The starting design is a nanobody directed at the flagellar secretion chaperone FliS.

FliS sequence: MAHASIKKYGQVRASSISEMTPYEQINLIFSNIIGRLAATKGFIERKEIEKKGENISACILLFGALQDALNFDIEQGSEISDNLLALYDYCQRTLTKANLNNDTAAIMEVSSIVKEIKEGWDNIPASERSPAV

Starting nanobody: QLQLVESGGGLVQAGGSMRLSCAASGFTDIGAMGWHRQAPGKQRELVAKINAVIINYDDSVKGRFTISRDNTKNTVYLQMNSLKVEDTAVYYCAALYRYNGKYSLYWGQGTQVTVSS

In silico complex, binder last:
């Protein structure tokens, strides 16, 4: 399972990543997840099993990359970091079950969680901005 | 067998530039790489980190330091410009290793960076 999946769907070219602010990078990831989950709902309804699995797997890898970035920081994470790690883990477990059960309600629950995280992220004043990934 | 080979560092005047590099070998699944630093009497703190989707910097180095990765060499670079006396520290390369469902943070030997006024 695959660096190829990240490269194919979610990886921005290195030059593109270096040109984006941390805020823009996180927004891109969240938007990618939300878009893939919306597509996945449609793929389930049309019984396009391969496309469904591909998009769910991409989302799980993107959540994994977010967890990896948070775990790179030393020591006890802040309360915010610990909550984000738990939410990302919940999203991954929920998507794994939804993939098995073709559960569109669970897909949309994960989408709602990511939208809430993104909304809270968008409301942080620039002067108080502390990247949480 | 797992190795992080650091290079760069040394003495530089304030306002100068320096480039650090760190090559990883033996790691089968690296989730992130980057640098932390530790000034005398202070705790080790994040400087910069990078993975496939995230690049983050400590606020104190934003706009002055640039982290980049060469995936073909499994190597990360830290370009440090407009150096200040406050940047004086031991800089540690780190790699987040995934193994058996756990995360382990591996450290290089550390490289002294000294910025003189």
């Amino acid at each position: 399972m695959a660096h190829a999946s990240i490269k194919k769907y979610g990886q921005v070219r290195a030059s593109s990543i270096s040109e984006m602010t941390p805020y823009e990078q996180i927004n891109l990831i969240f938007s990618n997840i939300i878009g893939r989950l919306a597509a996945t709902k449609g793929f389930i309804e049309r019984k396009e099993i391969e496309k469904k699995g591909e998009n769910i797997s991409a989302c799980i890898l993107l959540f994994g990359a977010l967890q990896d970035a948070l775990n790179f920081d030393i020591e006890q994470g802040s309360e915010i970091s610990d909550n984000l790690l738990a939410l990302y883990d919940y999203c991954q477990r929920t998507l794994t079950k939804a993939n098995l059960n073709n559960d569109t309600a669970a897909i949309m629950e994960v989408s709602s969680i990511v939208k809430e995280i993104k909304e809270g992220w968008d409301n942080i004043p620039a002067s108080e901005r502390s990247p949480a990934v | 067998q797992l190795q992080l080979v650091e290079s760069g560092g040394g003495l530089v005047q304030a306002g100068g530039s320096m480039r650090l590099s760190c090559a990883a070998s033996g790691f089968t699944d690296i989730g992130a790489m980057g640098w932390h630093r530790q000034a005398p009497g202070k705790q080790r703190e994040l400087v910069a980190k990078i993975n496939a989707v995230i690049i983050n910097y400590d606020d104190s180095v934003k706009g002055r330091f640039t982290i980049s990765r060469d995936n073909t060499k499994n190597t990360v670079y830290l370009q440090m410009n407009s150096l200040k006396v406050e940047d004086t520290a031991v800089y540690y390369c780190a790699a987040l290793y995934r193994y058996n469902g756990k995360y382990s943070l591996y450290w290089g030997q550390g490289t002294q960076v000294t910025v003189s006024s």

Every structure and binding effect here comes from computation, not measurement. Numbering is sequential along each chain, without an antibody scheme.

The nanobody sits against a helical surface. In CDR2, V53 and I54 cover FliS I29, while K49 pairs with FliS D73. In CDR3, L96, R98 and Y103 gather around FliS D68. Loop and framework side chains together surround FliS F72. This design is the current lead until a candidate replaces it.

## Candidate 1

With I55S, the predicted association with FliS deteriorates sharply, and no reliable pose emerges. I55 in CDR2 rests on FliS I17 and makes a backbone hydrogen bond to FliS Q25. Serine has the same backbone groups, so the likelier cost is the missing nonpolar bulk.

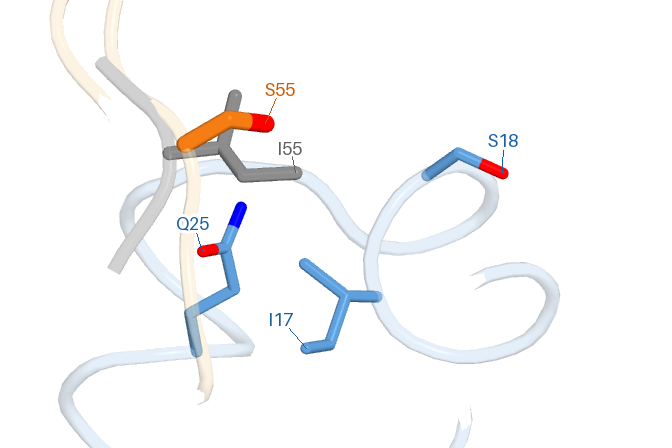
I55S on the lead's pose, with the old side chain gray, the new one orange, and FliS I17, S18 and Q25 blue. Dashes in these pictures mark polar contacts in a single prediction; the discussion ignores those that don't recur across predictions.

## Candidate 2

Binding-wise, the N56S/A94I/L96W variant is predicted to be badly impaired. N56 is peripheral, but A94 meets FliS F72 and L96 lies against FliS D68 and N71. Enlarging both may crowd this patch, although the new pose is uncertain and no substitution is isolated.

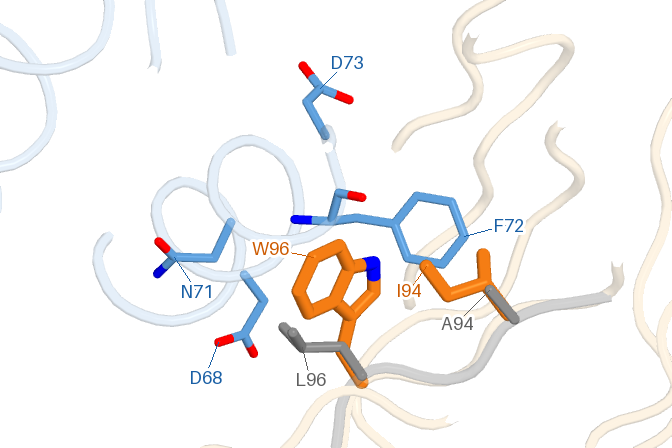
L96W and A94I on the lead's pose, beside FliS D68, N71 and F72.

## Candidate 3

The G31E/G34E/L96H mutant looks like a long step backward in modelled binding, with no settled placement. G31 grazes FliS D68, G34 grazes FliS F72, and L96 contacts FliS D68 and N71. Added carboxylates plausibly suit this acidic and aromatic surface poorly, though losing the leucine may also matter.

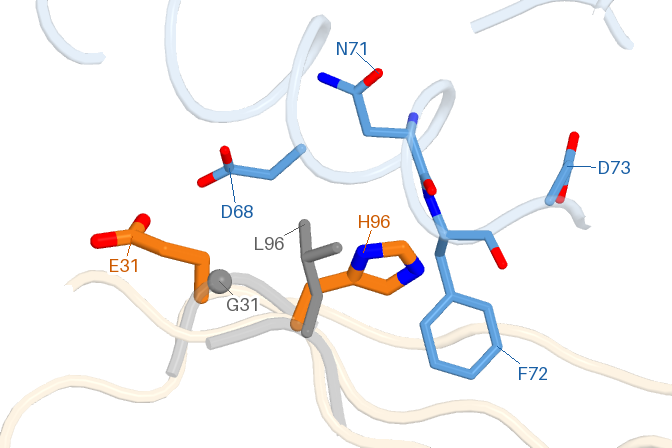
G31E and L96H on the lead's pose, near FliS D68, N71 and F72.

## Candidate 4

Once I54R is made, the binder is expected to grip FliS far more loosely than the current lead does. I54 nestles against FliS I29 and A69. Arginine yields no dependable pose, probably because it brings a long, charged side chain to a hydrophobic site.

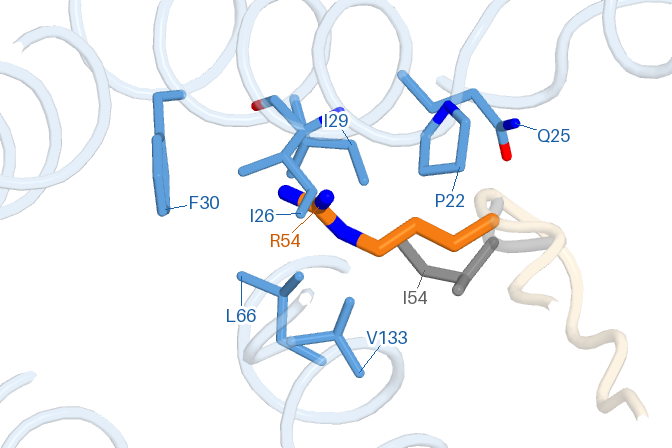
I54R on the lead's pose, among FliS Q25, I26, I29 and L66.

## Candidate 5

For K102E, the predicted outcome is a large loss of affinity. K102 in CDR3 has no persistent contact with FliS, and the variant cannot be placed reliably, so contacts do not explain the result. Reversing a charge near an acidic surface is one possible cause.

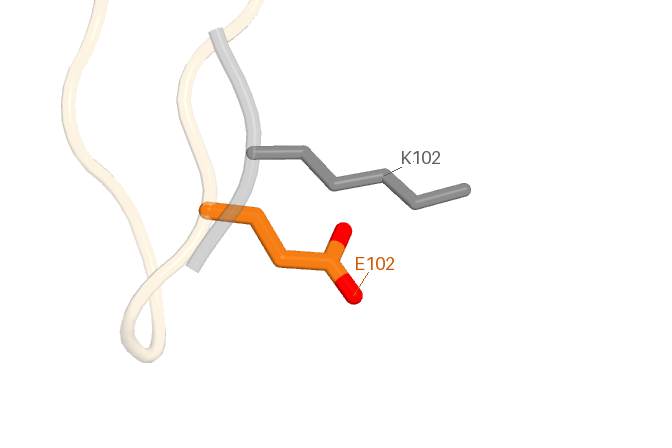
K102E on the lead's pose, with no FliS residue close enough to draw.

## Candidate 6

The binder bearing A52V is predicted to perform like the current lead and is not adopted. A52 in CDR2 has no lasting contact, and valine only brushes FliS L61 and A65, apparently too lightly to matter.

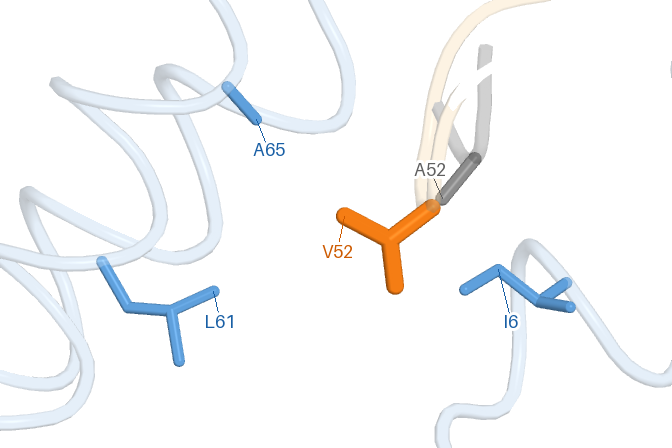
A52V near FliS I6, L61 and A65.

## Candidate 7

With A32W, K49S and I54Q, the computed association deteriorates greatly and the pose is unresolved. Tryptophan adds bulk where A32 meets FliS F72. Serine cannot reproduce the K49 salt bridge to FliS D73, and glutamine brings polarity to FliS I29 and A69. Any of these could contribute.

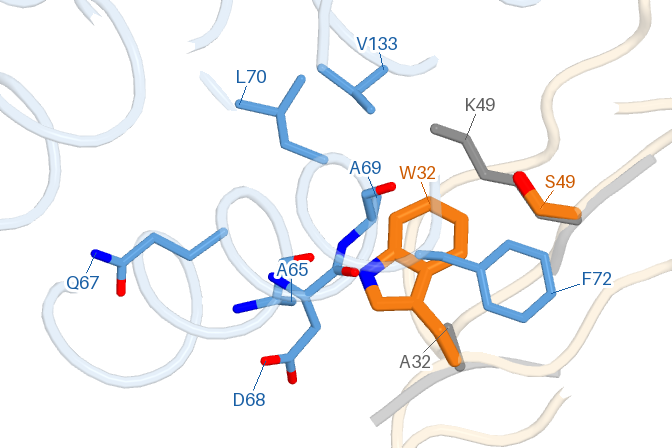
A32W and K49S on the lead's pose, beside FliS D68, A69 and F72.

## Candidate 8

In predicted binding, the I55N/L96Y/R98Y variant is severely impaired, leaving no trustworthy pose. It replaces the aliphatic groups touching FliS I17 and N71 and removes the charge paired with FliS D68. The costs cannot be separated.

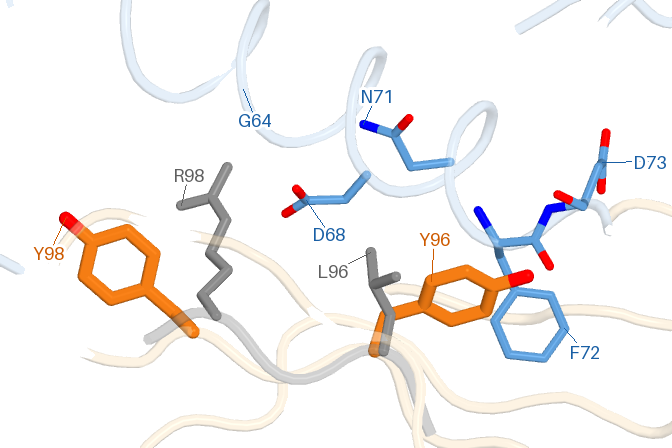
L96Y and R98Y on the lead's pose, near FliS D68, N71 and F72.

## Candidate 9

The I54N mutant looks like a major setback in the prediction, and its placement is uncertain. Asparagine is uncharged and close to isoleucine in size, which suggests that the site at FliS I29 and A69 needs hydrophobic character.

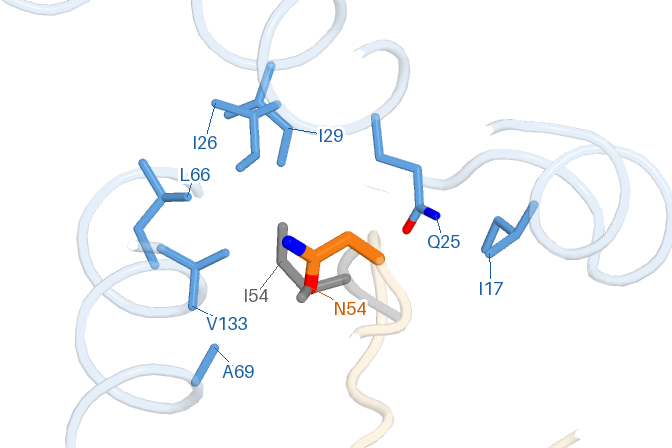
I54N on the lead's pose, among FliS Q25, I29 and A69.

## Candidate 10

Once G34S, A52V and Y99L are made, the binder is expected to hold FliS more tightly, and it becomes the current lead. S34 sits against FliS F72, which glycine only skimmed, and V52 now reaches FliS L61. Neither tyrosine nor leucine at binder position 99 makes a consistent contact.

The pose also shifts. V53 gains packing with FliS L62, L96 with FliS E75, and Y103 with FliS D68. Meanwhile A32 and H36 leave FliS F72, and K49 loses its hydrogen bond to the backbone of FliS A69. A52V alone made little difference, so the gain presumably involves the other substitutions or the combination.

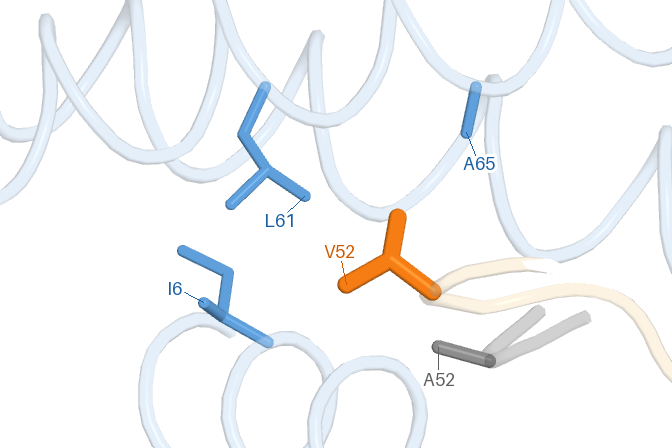
A52V alongside FliS I6, L61 and A65.

## Candidate 11

For K49V, V52D and Y103S, the prediction is a steep drop in affinity, without a credible pose. The set removes the charge facing FliS D73, puts a carboxylate by nonpolar FliS L61, and deletes the tyrosine that hydrogen-bonds to FliS D68 and leans on FliS N71. Each is a plausible liability.

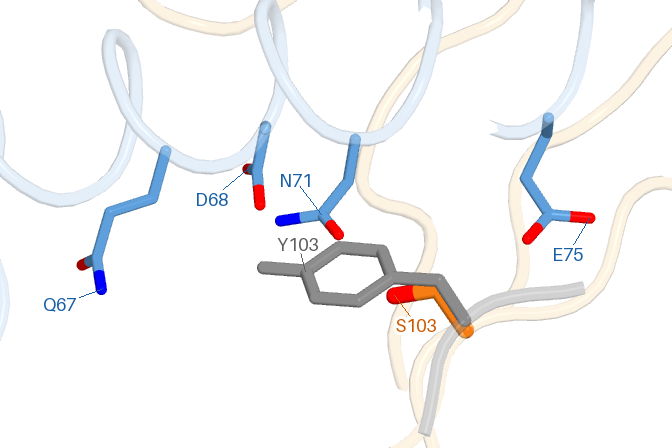
Y103S on the lead's pose, near FliS Q67, D68, N71 and E75.

## Candidate 12

The binder bearing G31D, K49L and Y57T is predicted to underperform the current lead. It docks differently: D31, at a position formerly near FliS D68, hydrogen-bonds to FliS N32 and pairs with FliS R36. Binder residue 49 trades FliS F72 and D73 for FliS L28 and S31, and residue 57 loses FliS S18. The new contacts apparently do not make up for the original arrangement.

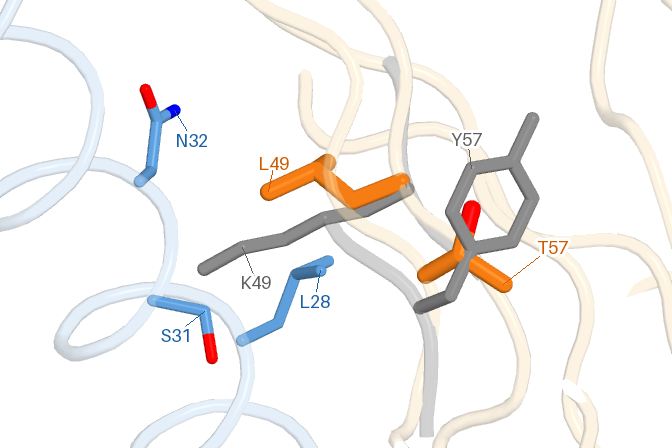
K49L and Y57T, with the old binder laid onto the new pose beside FliS L28, S31 and N32.

## Candidate 13

With V53L, the modelled association weakens drastically. V53 fits against FliS I29 and L62, whereas leucine gives no well-defined pose. Both are hydrophobic, so extra length or different branching is the likely problem.

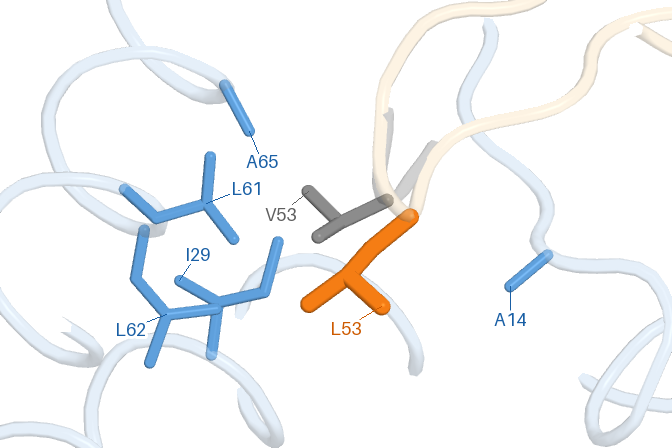
V53L near FliS I29, L61, L62 and A65.

## Candidate 14

Binding-wise, the L105S variant is predicted to be essentially unchanged, and the lead keeps leucine. This CDR3 position exchanges packing against FliS F72 for a hydrogen bond to FliS E75. Elsewhere, A32 regains FliS F72, V52 moves from FliS L61 to A65, V53 loses FliS L62, and I54 loses FliS I29. The changes seem to cancel.

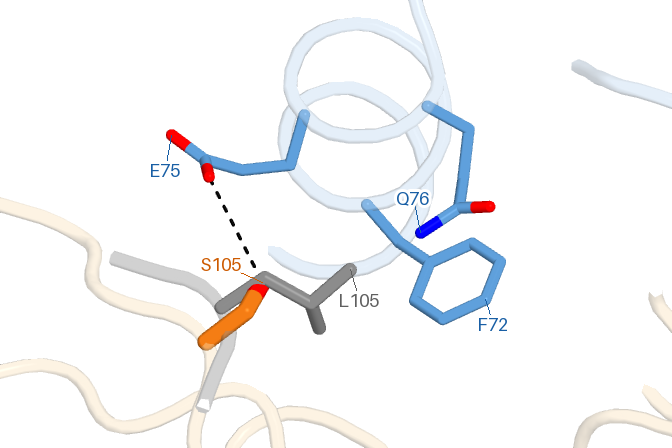
L105S beside FliS F72, E75 and Q76.

## Candidate 15

The S104W mutant looks like a big step backward in computed binding. S104 only skims FliS E75, and the variant has no convincing pose, so contacts explain little. The large indole may disturb CDR3 or its approach to FliS.

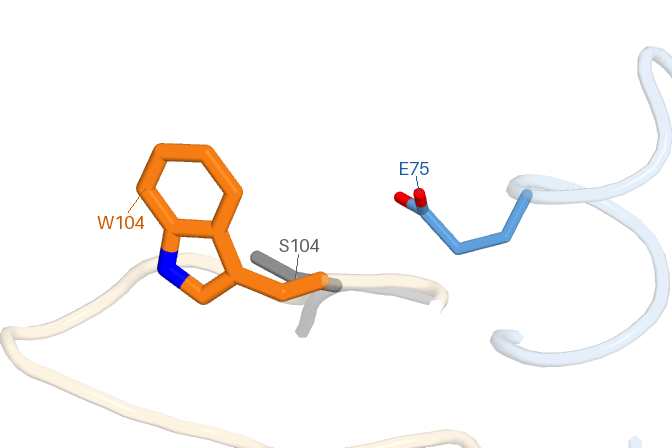
S104W on the lead's pose, near FliS E75.

## Candidate 16

Once I54L is made, the binder is expected to grip FliS more tightly than the current lead, and the substitution is carried forward. Leucine keeps the contact with FliS I29 and adds one with FliS Q25. Unlike arginine, glutamine and asparagine, it preserves hydrophobicity, and its shape seems to fit better than isoleucine's.

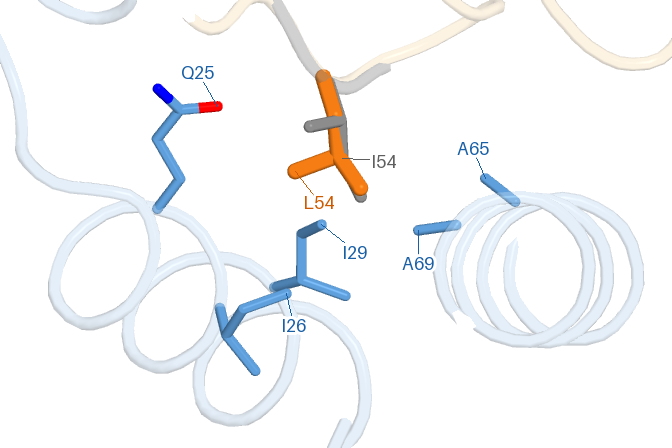
I54L among FliS Q25, I26, I29 and A69.

## Candidate 17

For G31R, the predicted outcome is a gain of affinity, making this the current lead. Where glycine hardly reached FliS D68, arginine in CDR1 lies against it and forms a salt bridge. R98 gives up its own packing and salt bridge there, while I55 gains contact with FliS S18. Position 31 may simply present the positive charge better, which is consistent with the poor showing of candidates carrying G31E or G31D.

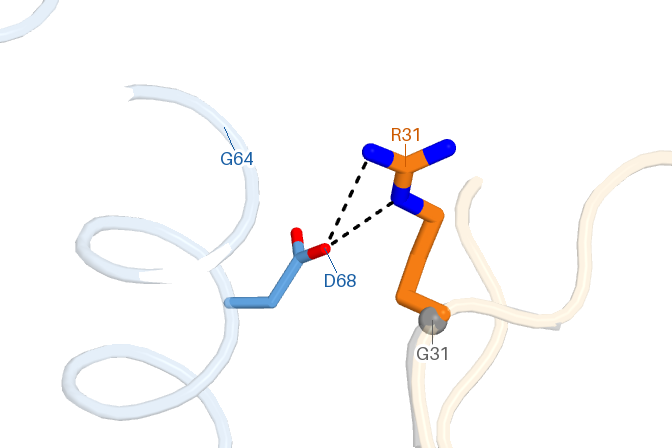
G31R beside FliS G64 and D68.

## The resulting design

The best design overall carries G31R, G34S, A52V, I54L and Y99L. It is predicted to bind far better than the start, with a confidently modelled interface.

Final nanobody: QLQLVESGGGLVQAGGSMRLSCAASGFTDIRAMSWHRQAPGKQRELVAKINVVLINYDDSVKGRFTISRDNTKNTVYLQMNSLKVEDTAVYYCAALYRLNGKYSLYWGQGTQVTVSS

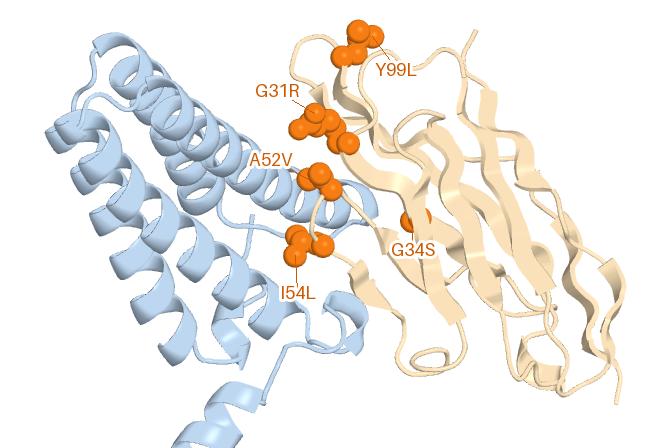
The whole final complex, with FliS pale blue, the nanobody pale orange, and side chains that differ from the start as orange spheres.

## What FliS wants from a binder

The predictions favor a closely fitted hydrophobic CDR2: V52 against FliS L61, V53 against FliS I29 and L62, L54 against FliS Q25 and I29, and I55 and Y57 against FliS S18. Shape matters, since leucine helps at binder position 54 but hurts at 53.

They also favor positive charges facing the target's aspartates, with R31 at FliS D68 and K49 at FliS D73. Hydrogen bonds run from Y103 to FliS D68 and from N51 to the backbone of FliS A65. Around FliS F72, the binder places small S34 and aliphatic L46, L96 and L105, the last of which tolerates serine.

The predictions disfavor polar side chains at binder positions 54 and 55, glutamate at 102 and tryptophan at 104. Acids at 31, 34 or 52, rings at 96 and replacement of K49 also look unfavorable, though that evidence comes only from combined substitutions.